# Reading mutations in a nanobody against an Ensifer nodulation protein

The target, a nodulation protein from Ensifer: METQSRGGLKNDGLQAALRRFPDKPLRIRQLMLGSESFRGLCEDLALAERALATIDTFEADVREERRREFEELIVSLADELNQFLT

The starting nanobody, numbered sequentially along its chain: QVQLQESGGGLVQAGGSLRLSCATSTHGFRGINMAWFRQAPGKEREFVAVLNWIDDSTDYANSVKNRFTISRDNAKNTVYLQMNSLKPEDTAVYYCAAQKRSRLSRDEGSYDNWGQGTQVTVSS

The two are predicted to dock like this:
């Protein structure tokens, strides 16, 4: 028995942040423990990256609109994460 | 803050269908989860369905699973609840609710913004 979310929203968020900012692993881990806002951004980033990677699961008539939305969202989320880290 | 307005409620015979809409502000909080709750007279408000706006993942109360479908139209900033095979027990005021970035949650306390509600009445 598996849930759709068991595959690692928590772990995927941490991994997404570490991949994008590999030079600040301690700060990322501190923020993951201490900031709900940071955790939420990381989780959203991981979700957006997975959604983009699996874009073919979306209905064909909305696929390109969704792709554009995810690409813009990923840029925005990465910028917000950078603000936490600098 | 996010502004929510429900519509589409009404009177319908048992076995029938109805689609509720929840319009959200165009500049509302992206990264929110959208949910439907309902409250029958004399009962506590109960969870119906929730949708994550990023990846469209969903969760449903057991009592409505396979009969109700939550969905959205990003161009219209609107969330829908398609209700099929309606039963008299589905009679309630239906509320649209929004929460900030979080896991999908069935707990009404996790929701920061609520609509005014729309009445659905299912006659036997």
């Amino acid at each position: 028995m598996e849930t759709q979310s068991r595959g690692g929203l928590k772990n995927d968020g941490l991994q997404a942040a570490l991949r994008r900012f590999p030079d600040k692993p301690l700060r990322i881990r501190q923020l993951m423990l201490g900031s709900e806002s940071f955790r939420g951004l990381c989780e959203d980033l991981a979700l957006a990256e997975r959604a983009l990677a699996t874009i073919d699961t979306f209905e064909a008539d909305v696929r390109e609109e969704r792709r554009r939305e995810f690409e813009e969202l990923i840029v925005s989320l990465a910028d917000e994460l950078n603000q936490f880290l600098t | 803050q996010v502004q929510l307005q429900e519509s589409g409620g009404g009177l319908v015979q048992a076995g029938g269908s109805l689609r509720l809409s929840c319009a959200t502000s165009t500049h509302g909080f992206r990264g929110i989860n959208m949910a439907w709750f309902r409250q029958a007279p004399g009962k506590e408000r109960e969870f119906v369905a929730v949708l994550n706006w990023i990846d469209d993942s969903t969760d449903y109360a057991n009592s409505v699973k396979n009969r109700f479908t939550i969905s959205r139209d990003n161009a219209k900033n609107t969330v829908y609840l398609q209700m099929n095979s309606l039963k008299p027990e589905d009679t309630a005021v239906y509320y649209c609710a929004a929460q900030k970035r979080s896991r999908l949650s069935r707990d009404e306390g996790s929701y920061d913004n609520w609509g005014q509600g729309t009445q659905v009445t299912v006659s036997s």

Every structure and every effect on binding here is a computer prediction, not a measurement.

## Candidate 1

The starting binder has no reliable pose, so its contacts are unknown. Do Phe29 to Met and Ile32 to Val in CDR1, with Leu104 to Lys and Ser105 to Pro in CDR3, reduce its predicted affinity?

No, they raise it greatly, and all four are carried forward. Val32 packs against the target's Asp44 and Lys104 grazes its Glu36, while Met29 and Pro105 make no lasting contact. Lysine may suit this acidic surface and proline may stiffen the loop, but no single mutation can take the credit.

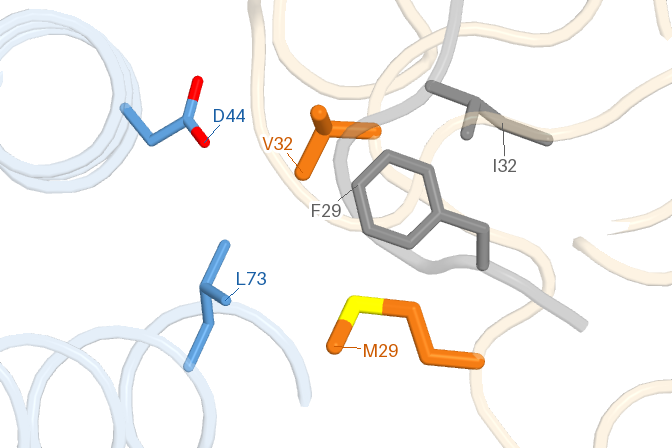
Ile32 to Val and Phe29 to Met with target Asp44 and Leu73, showing old side chains in gray, new ones in orange and target residues in blue. Here and below, any dashes link polar atoms that lie close in one sampled model; the text follows the consensus of the predictions, so the two can differ.

## Candidate 2

In the binder's CDR3, Arg103 rests on the target's Glu36, and Asp112 has no stable contact. Do Arg103 to Thr and Asp112 to Ser tend to improve or spoil modelled binding?

They tend to spoil it, and neither is kept. The pose moves, and neither new residue holds on to the target. Losing a long, positive side chain beside a glutamate is a plausible cause.

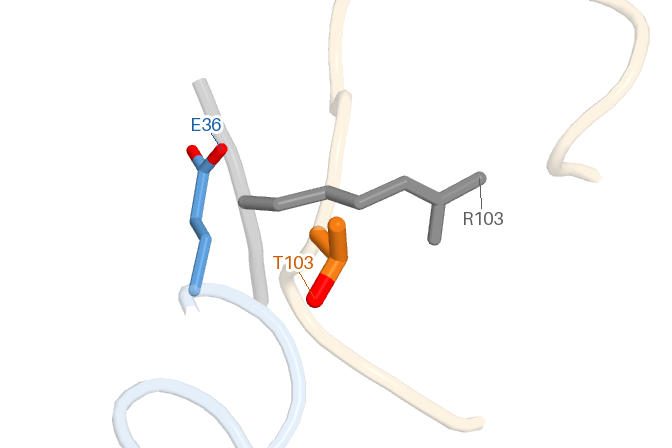
Arg103 to Thr with target Glu36.

## Candidate 3

In the binder's CDR2, Asn52 brushes the target's Leu47 and Trp53 brushes its Glu69. Would you rate Asn52 to Tyr with Trp53 to Phe as positive, negative or null for predicted affinity?

Strongly negative, most likely, so both are dropped. No reliable pose emerges. Tyrosine may be too bulky at 52, but there are no contacts to show which mutation is responsible.

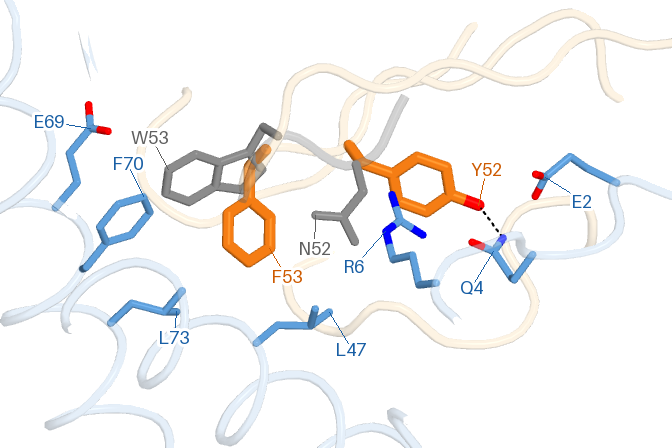
Trp53 to Phe and Asn52 to Tyr with target residues including Leu47, Glu69, Phe70 and Leu73.

## Candidate 4

The binder's Arg103 still lies against the target's Glu36. How would you describe the impact of Arg103 to Thr alone on computed binding?

Very negative, most likely, and arginine stays. Thr103 only skims the target's Glu36 and Gly40. Being short and neutral, it probably cannot replace arginine's reach and charge.

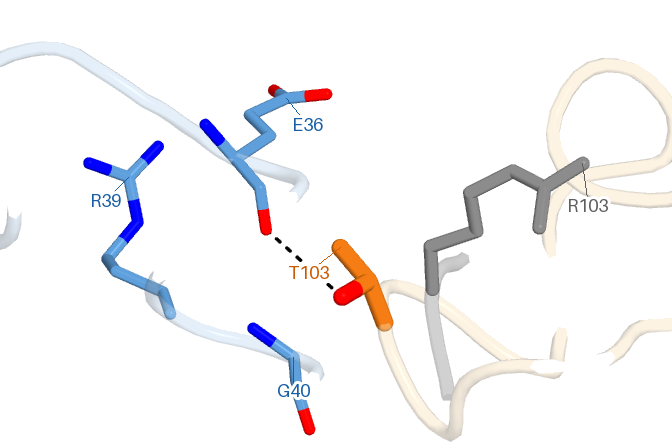
Arg103 to Thr with target Glu36, Arg39 and Gly40.

## Candidate 5

The binder's Trp53 grazes the target's Glu69. Its Arg101, in CDR3, packs against target Leu41 and Leu77, hydrogen-bonds to Ser76 and forms a salt bridge with Glu80. Do Trp53 to Arg and Arg101 to Tyr reduce predicted affinity?

No, they raise it substantially, giving a new best design so far. Arg53 forms a salt bridge with target Glu69, and Tyr101 packs against target Ser37, Leu41 and Glu80. The binder's Lys100 now pairs with Glu80 and its framework Arg72 with Glu69. Its Val32 gains target Leu77, while its Ile54 leaves target Phe70 and Leu73. The pair seems to put charge beside an acid and a ring on a partly nonpolar patch, with Glu80 still paired.

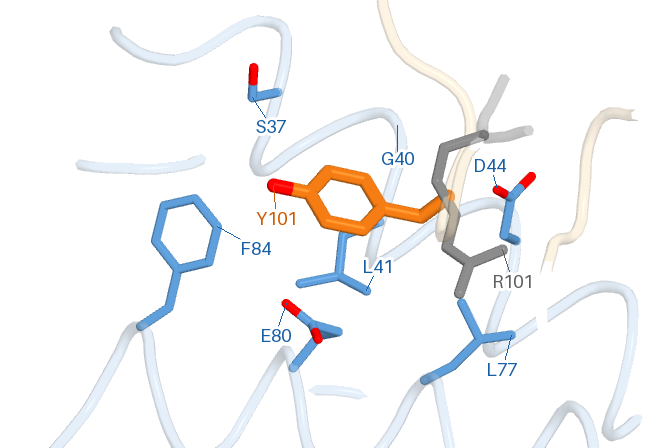
Arg101 to Tyr with target residues including Ser37, Leu41, Leu77 and Glu80.

## Candidate 6

The binder's Arg53 packs against the target's Glu69 and forms a salt bridge with it. Is Arg53 to Tyr expected to improve or spoil binding?

It is expected to spoil it badly, and is discarded. In a shifted pose, Tyr53 hydrogen-bonds to target Asp44 and packs against Asp44 and Leu73. The binder's Val32 loses its packing, and its Asp56 loses a salt bridge to target Arg66. Arginine's pairing with Glu69 probably helps hold the binder in place.

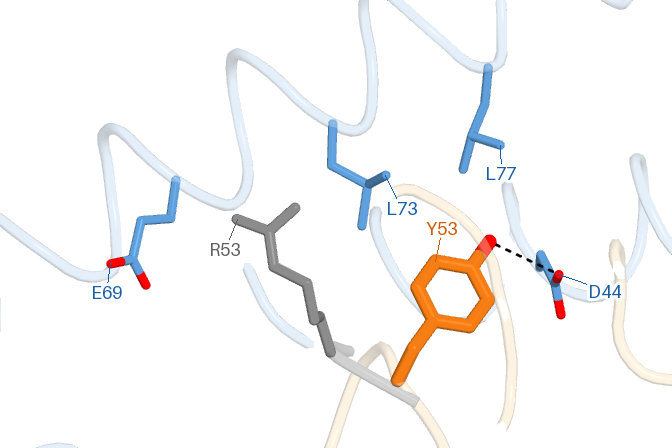
Arg53 to Tyr with target Asp44, Glu69, Leu73 and Leu77.

## Candidate 7

The binder's Arg53 pairs with target Glu69, and its Tyr101 covers target Ser37, Leu41 and Glu80. Are Arg53 to Leu and Tyr101 to Asp positive, negative or null for modelled affinity?

Heavily negative, most likely, and neither survives. The binder has no dependable pose. Leucine cannot form a salt bridge and aspartate would face the like-charged Glu80, so either could be responsible.

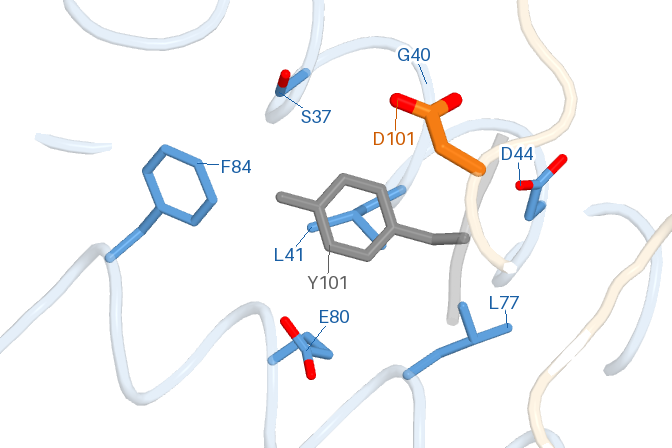
Tyr101 to Asp with target residues including Ser37, Leu41, Asp44 and Glu80.

## Candidate 8

The binder's Asp55, in CDR2, rests on target Leu47, and its Tyr101 on Ser37, Leu41 and Glu80. Its Ser102 hydrogen-bonds to target Asp44 through both backbone and side chain, and its Lys104 lies against target Glu36. What is the predicted impact of Asp55 to Glu, Tyr101 to Leu, Ser102 to Gly and Lys104 to Gly?

Very negative, most likely, so all are set aside. No trustworthy pose remains. CDR3 loses a ring, a hydrogen-bonding serine and a positive charge at once, and two glycines may loosen it further.

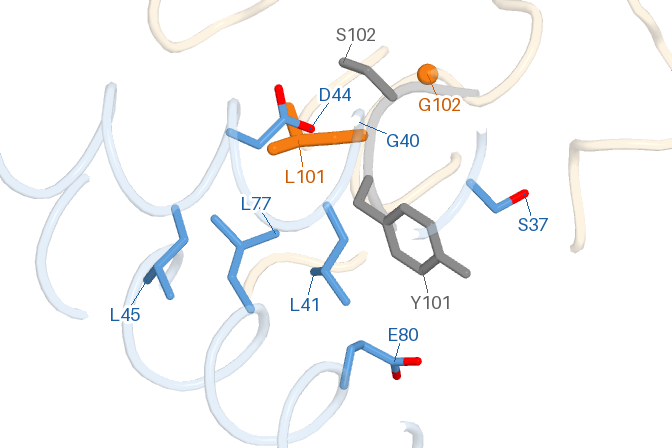
Tyr101 to Leu and Ser102 to Gly, with the designs superimposed, near target residues including Leu41, Asp44 and Glu80.

## Candidate 9

The binder's Arg30, in CDR1, skims target Glu72, Leu73 and Ser76. In CDR2, Ile54 packs against target Asp44, Leu47 and Ala48, and Asp56 pairs with target Arg66. Tyr101 sits on target Ser37, Leu41 and Glu80. Do Arg30 to Leu, Ile54 to Tyr, Asp56 to Asn and Tyr101 to Gln reduce computed affinity?

Yes, sharply, and none is kept. The model finds no reliable pose. Crowding at 54 and the missing ring at 101 are plausible causes, though they cannot be separated from the other changes.

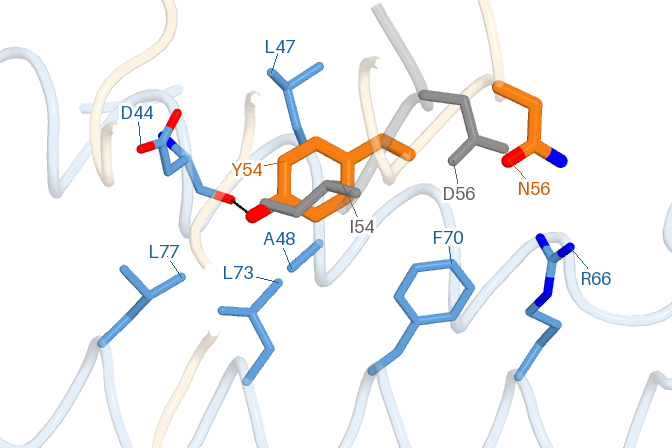
Ile54 to Tyr and Asp56 to Asn with target residues including Asp44, Leu47, Ala48 and Arg66.

## Candidate 10

The binder's Arg30 grazes target Glu72, Leu73 and Ser76, and its Val32 packs against Asp44 and Leu77. Its Arg53 pairs with target Glu69, and its Asp55 rests on Leu47. Do Arg30 to Leu, Val32 to Ala, Arg53 to Lys and Asp55 to Asn tend to help or harm predicted binding?

They harm it considerably and are dropped. The pose changes, leaving Leu30 and Lys53 without lasting contacts. Ala32 only brushes Asp44, while Asn55 stays on Leu47. The binder's Asp56 and Arg72 also lose their salt bridges. Positive charge alone may not suffice at 53, although the smaller side chain at 32 could matter as much.

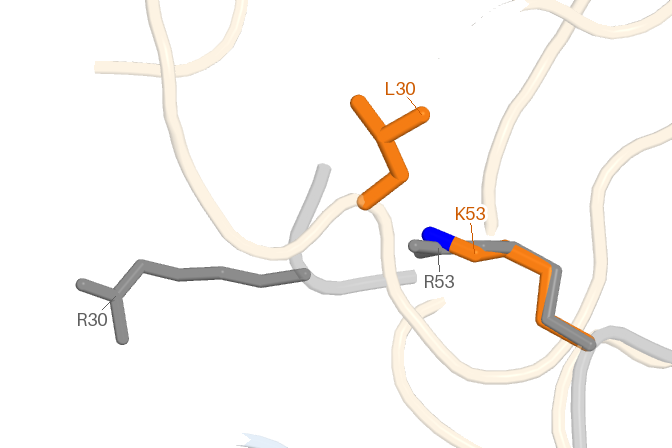
Arg30 to Leu and Arg53 to Lys, with the designs superimposed and no target residue near enough to draw.

## Candidate 11

The binder's Gly28, in CDR1, has no stable contact with the target. Would you rate Gly28 to Asn as positive, negative or null for predicted affinity?

Strongly negative, most likely, so glycine stays. Asn28 makes no lasting contact either, yet the pose moves. The binder's Arg53 trades target Glu69 for Asp44, and its Val32 loses its packing. Its Arg30 pairs with Glu69 but comes close to the like-charged target Arg66. Glycine may allow a loop shape that asparagine disfavors.

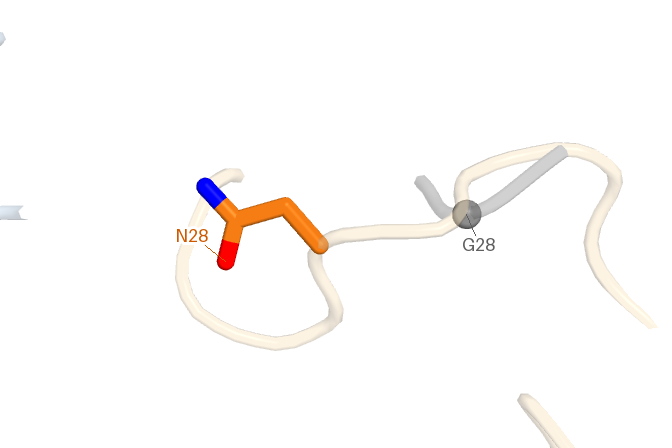
Gly28 to Asn, with the designs superimposed and no target residue near enough to draw.

## Candidate 12

The binder's Tyr101 packs against target Ser37, Leu41 and Glu80. How would you describe the impact of Tyr101 to Arg, the starting residue, on modelled binding?

Very negative, most likely, and tyrosine is retained. Arg101 packs against Leu41 and forms a salt bridge with Glu80. However, the binder's Arg53 loses its bridge to target Glu69, and its Val32 leaves target Leu77. This single change suggests that the ring supports the wider interface better than another charge does.

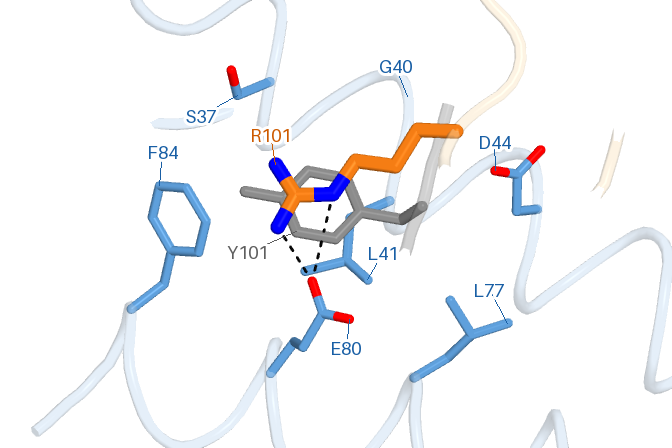
Tyr101 to Arg with target residues including Ser37, Leu41, Leu77 and Glu80.

## Candidate 13

The binder's Ile54 nestles against target Asp44, Leu47 and Ala48. Does Ile54 to Leu reduce predicted affinity?

Yes, by a large margin, so isoleucine stays. Leu54 keeps those contacts and adds target Phe70 and Leu73, but the pose shifts. The binder loses the salt bridges from its Asp56 to target Arg66 and from its Lys100 to target Glu80. Leucine's different branching may gain local packing at the expense of the overall fit.

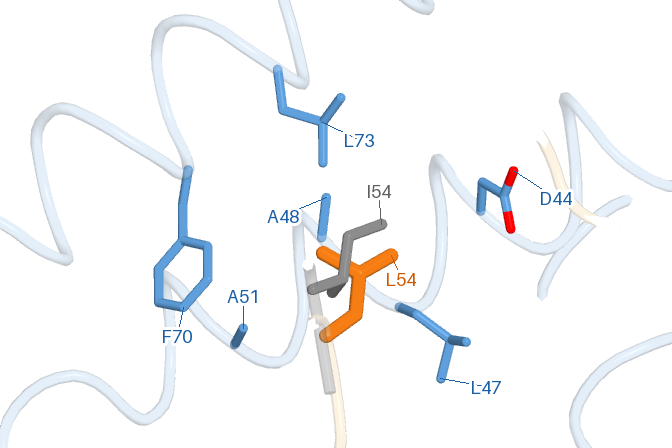
Ile54 to Leu with target residues including Asp44, Leu47, Ala48, Phe70 and Leu73.

## Candidate 14

The binder's Arg30 lightly touches target Glu72, Leu73 and Ser76, and its Lys104 lies against target Glu36. Are Arg30 to Lys and Lys104 to Arg expected to improve or spoil binding?

They seem to do neither, and the best design so far stands. Lys30 has no lasting contact, while Arg104 adds a salt bridge with Glu36. Both mutations preserve charge, and their effects may be small or may cancel.

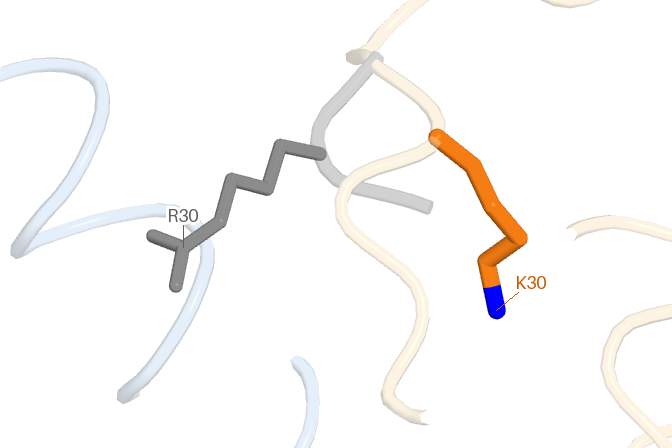
Arg30 to Lys, with the designs superimposed and no target residue near enough to draw.

## Candidate 15

The binder's Val32 packs against target Asp44 and Leu77, and its Tyr101 against Ser37, Leu41 and Glu80. Its Arg103 now rests on target Ser37, and its Lys104 on Glu36. Are Val32 to Ile, Tyr101 to Arg, Arg103 to Phe and Lys104 to Arg positive, negative or null for computed affinity?

Heavily negative, most likely, and all are discarded. Ile32 adds target Leu73, Arg101 pairs with Glu80, Arg104 pairs with Glu36, and Phe103 just grazes Ser37. Meanwhile, the binder's Arg53 and Lys100 lose their salt bridges. Tyr101 to Arg was costly alone and may explain much of this.

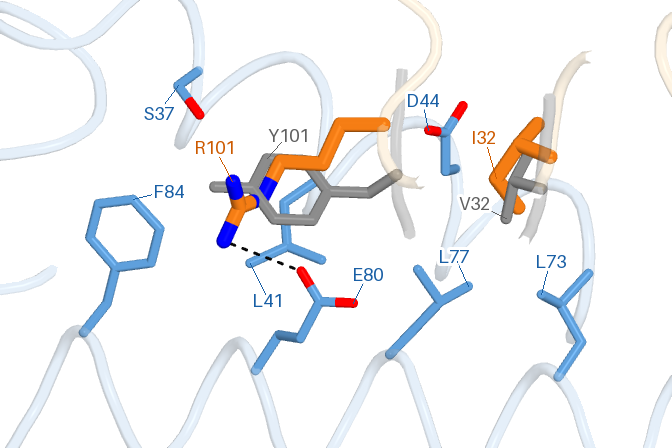
Tyr101 to Arg and Val32 to Ile with target residues including Leu41, Asp44, Leu73, Leu77 and Glu80.

## Candidate 16

The binder's Asp55 packs against the target's Leu47. What impact is Asp55 to Leu predicted to have on binding?

Positive, most likely, and it is carried forward. Leu55 itself only brushes Leu47. The binder's Arg53 gains packing on target Leu73, and its framework Asn74 packs against target Glu65 and hydrogen-bonds to Glu69. Its Asp56 loses the bridge to target Arg66. Removing a negative charge near an acidic target may matter more than leucine's own contact.

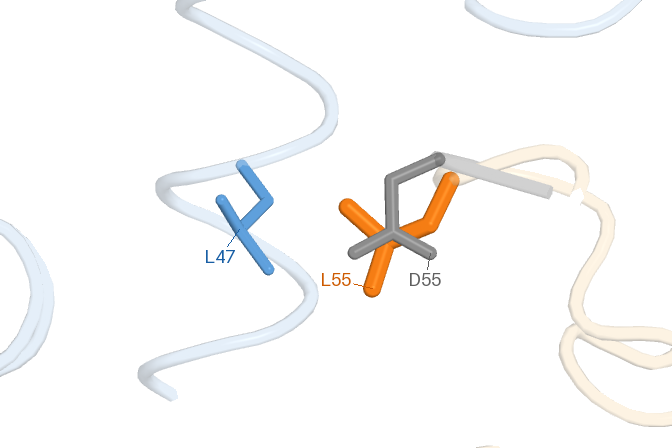
Asp55 to Leu with target Leu47.

## Candidate 17

The binder's Asp56 grazes target Arg66, and its Lys100 forms a salt bridge with Glu80. Its Tyr101 covers target Ser37, Leu41 and Glu80, and its Arg103 rests on Ser37. Do Asp56 to Gly, Lys100 to Gly, Tyr101 to Ser and Arg103 to Leu reduce predicted affinity?

Yes, greatly, and none is kept. Gly56 has no lasting contact, and Gly100 only skims target Leu41, Leu77 and Glu80. Ser101 retains just Leu41, and Leu103 packs against target Glu36. The binder's Arg30 gains a bridge to target Asp79, but its Asp112 comes close to the like-charged Glu80. CDR3 has probably lost too much bulk and positive charge.

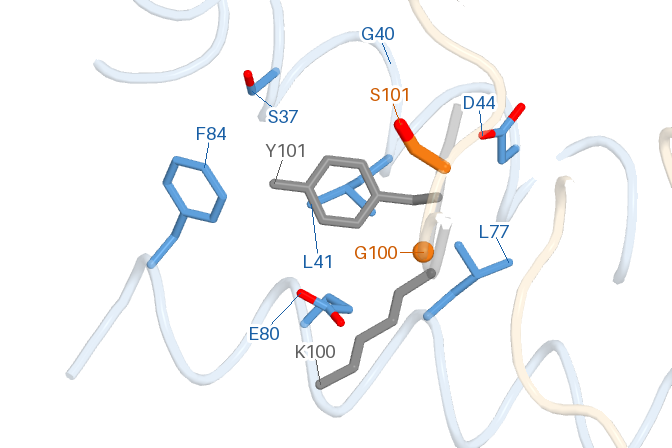
Tyr101 to Ser and Lys100 to Gly with target residues including Ser37, Leu41, Leu77 and Glu80.

## What this target wants from a binder

The best design overall is candidate 16, which has a confidently modelled interface and is predicted to bind far better than the start. It carries Phe29 to Met, Ile32 to Val, Trp53 to Arg, Asp55 to Leu, Arg101 to Tyr, Leu104 to Lys and Ser105 to Pro.

Its sequence: QVQLQESGGGLVQAGGSLRLSCATSTHGMRGVNMAWFRQAPGKEREFVAVLNRILDSTDYANSVKNRFTISRDNAKNTVYLQMNSLKPEDTAVYYCAAQKYSRKPRDEGSYDNWGQGTQVTVSS

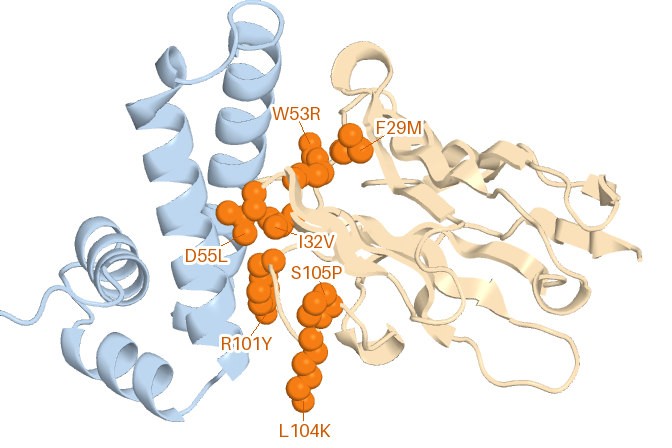
The whole final complex, with the target pale blue, the binder pale orange and side chains that differ from the start as orange spheres.

The predictions favor positive side chains placed against the acids on the target's helices. The binder's Arg53 and Arg72 pair with target Glu69, and its Lys100 pairs with Glu80. Hydrogen bonds supplement these, from binder Ser102 to target Asp44, from binder Asn74 to target Glu65 and Glu69, and from the backbone of binder residues 53 and 54 to target Arg66.

They also favor closely fitted packing. That means tyrosine at binder position 101 over target Ser37, Leu41 and Glu80, isoleucine at 54 against Asp44, Leu47 and Ala48, and arginine at 103 beside Ser37. Valine at 32 rests on target Asp44 and Leu77, though its contribution is never isolated. Leucine is preferred to aspartate at 55.

The clearest changes to avoid in the binder, each predicted to be costly alone, are tyrosine at 53, leucine at 54, arginine at 101, threonine at 103 and asparagine in place of Gly28. In these models, a new contact or salt bridge is seldom worth disturbing the rest of the interface.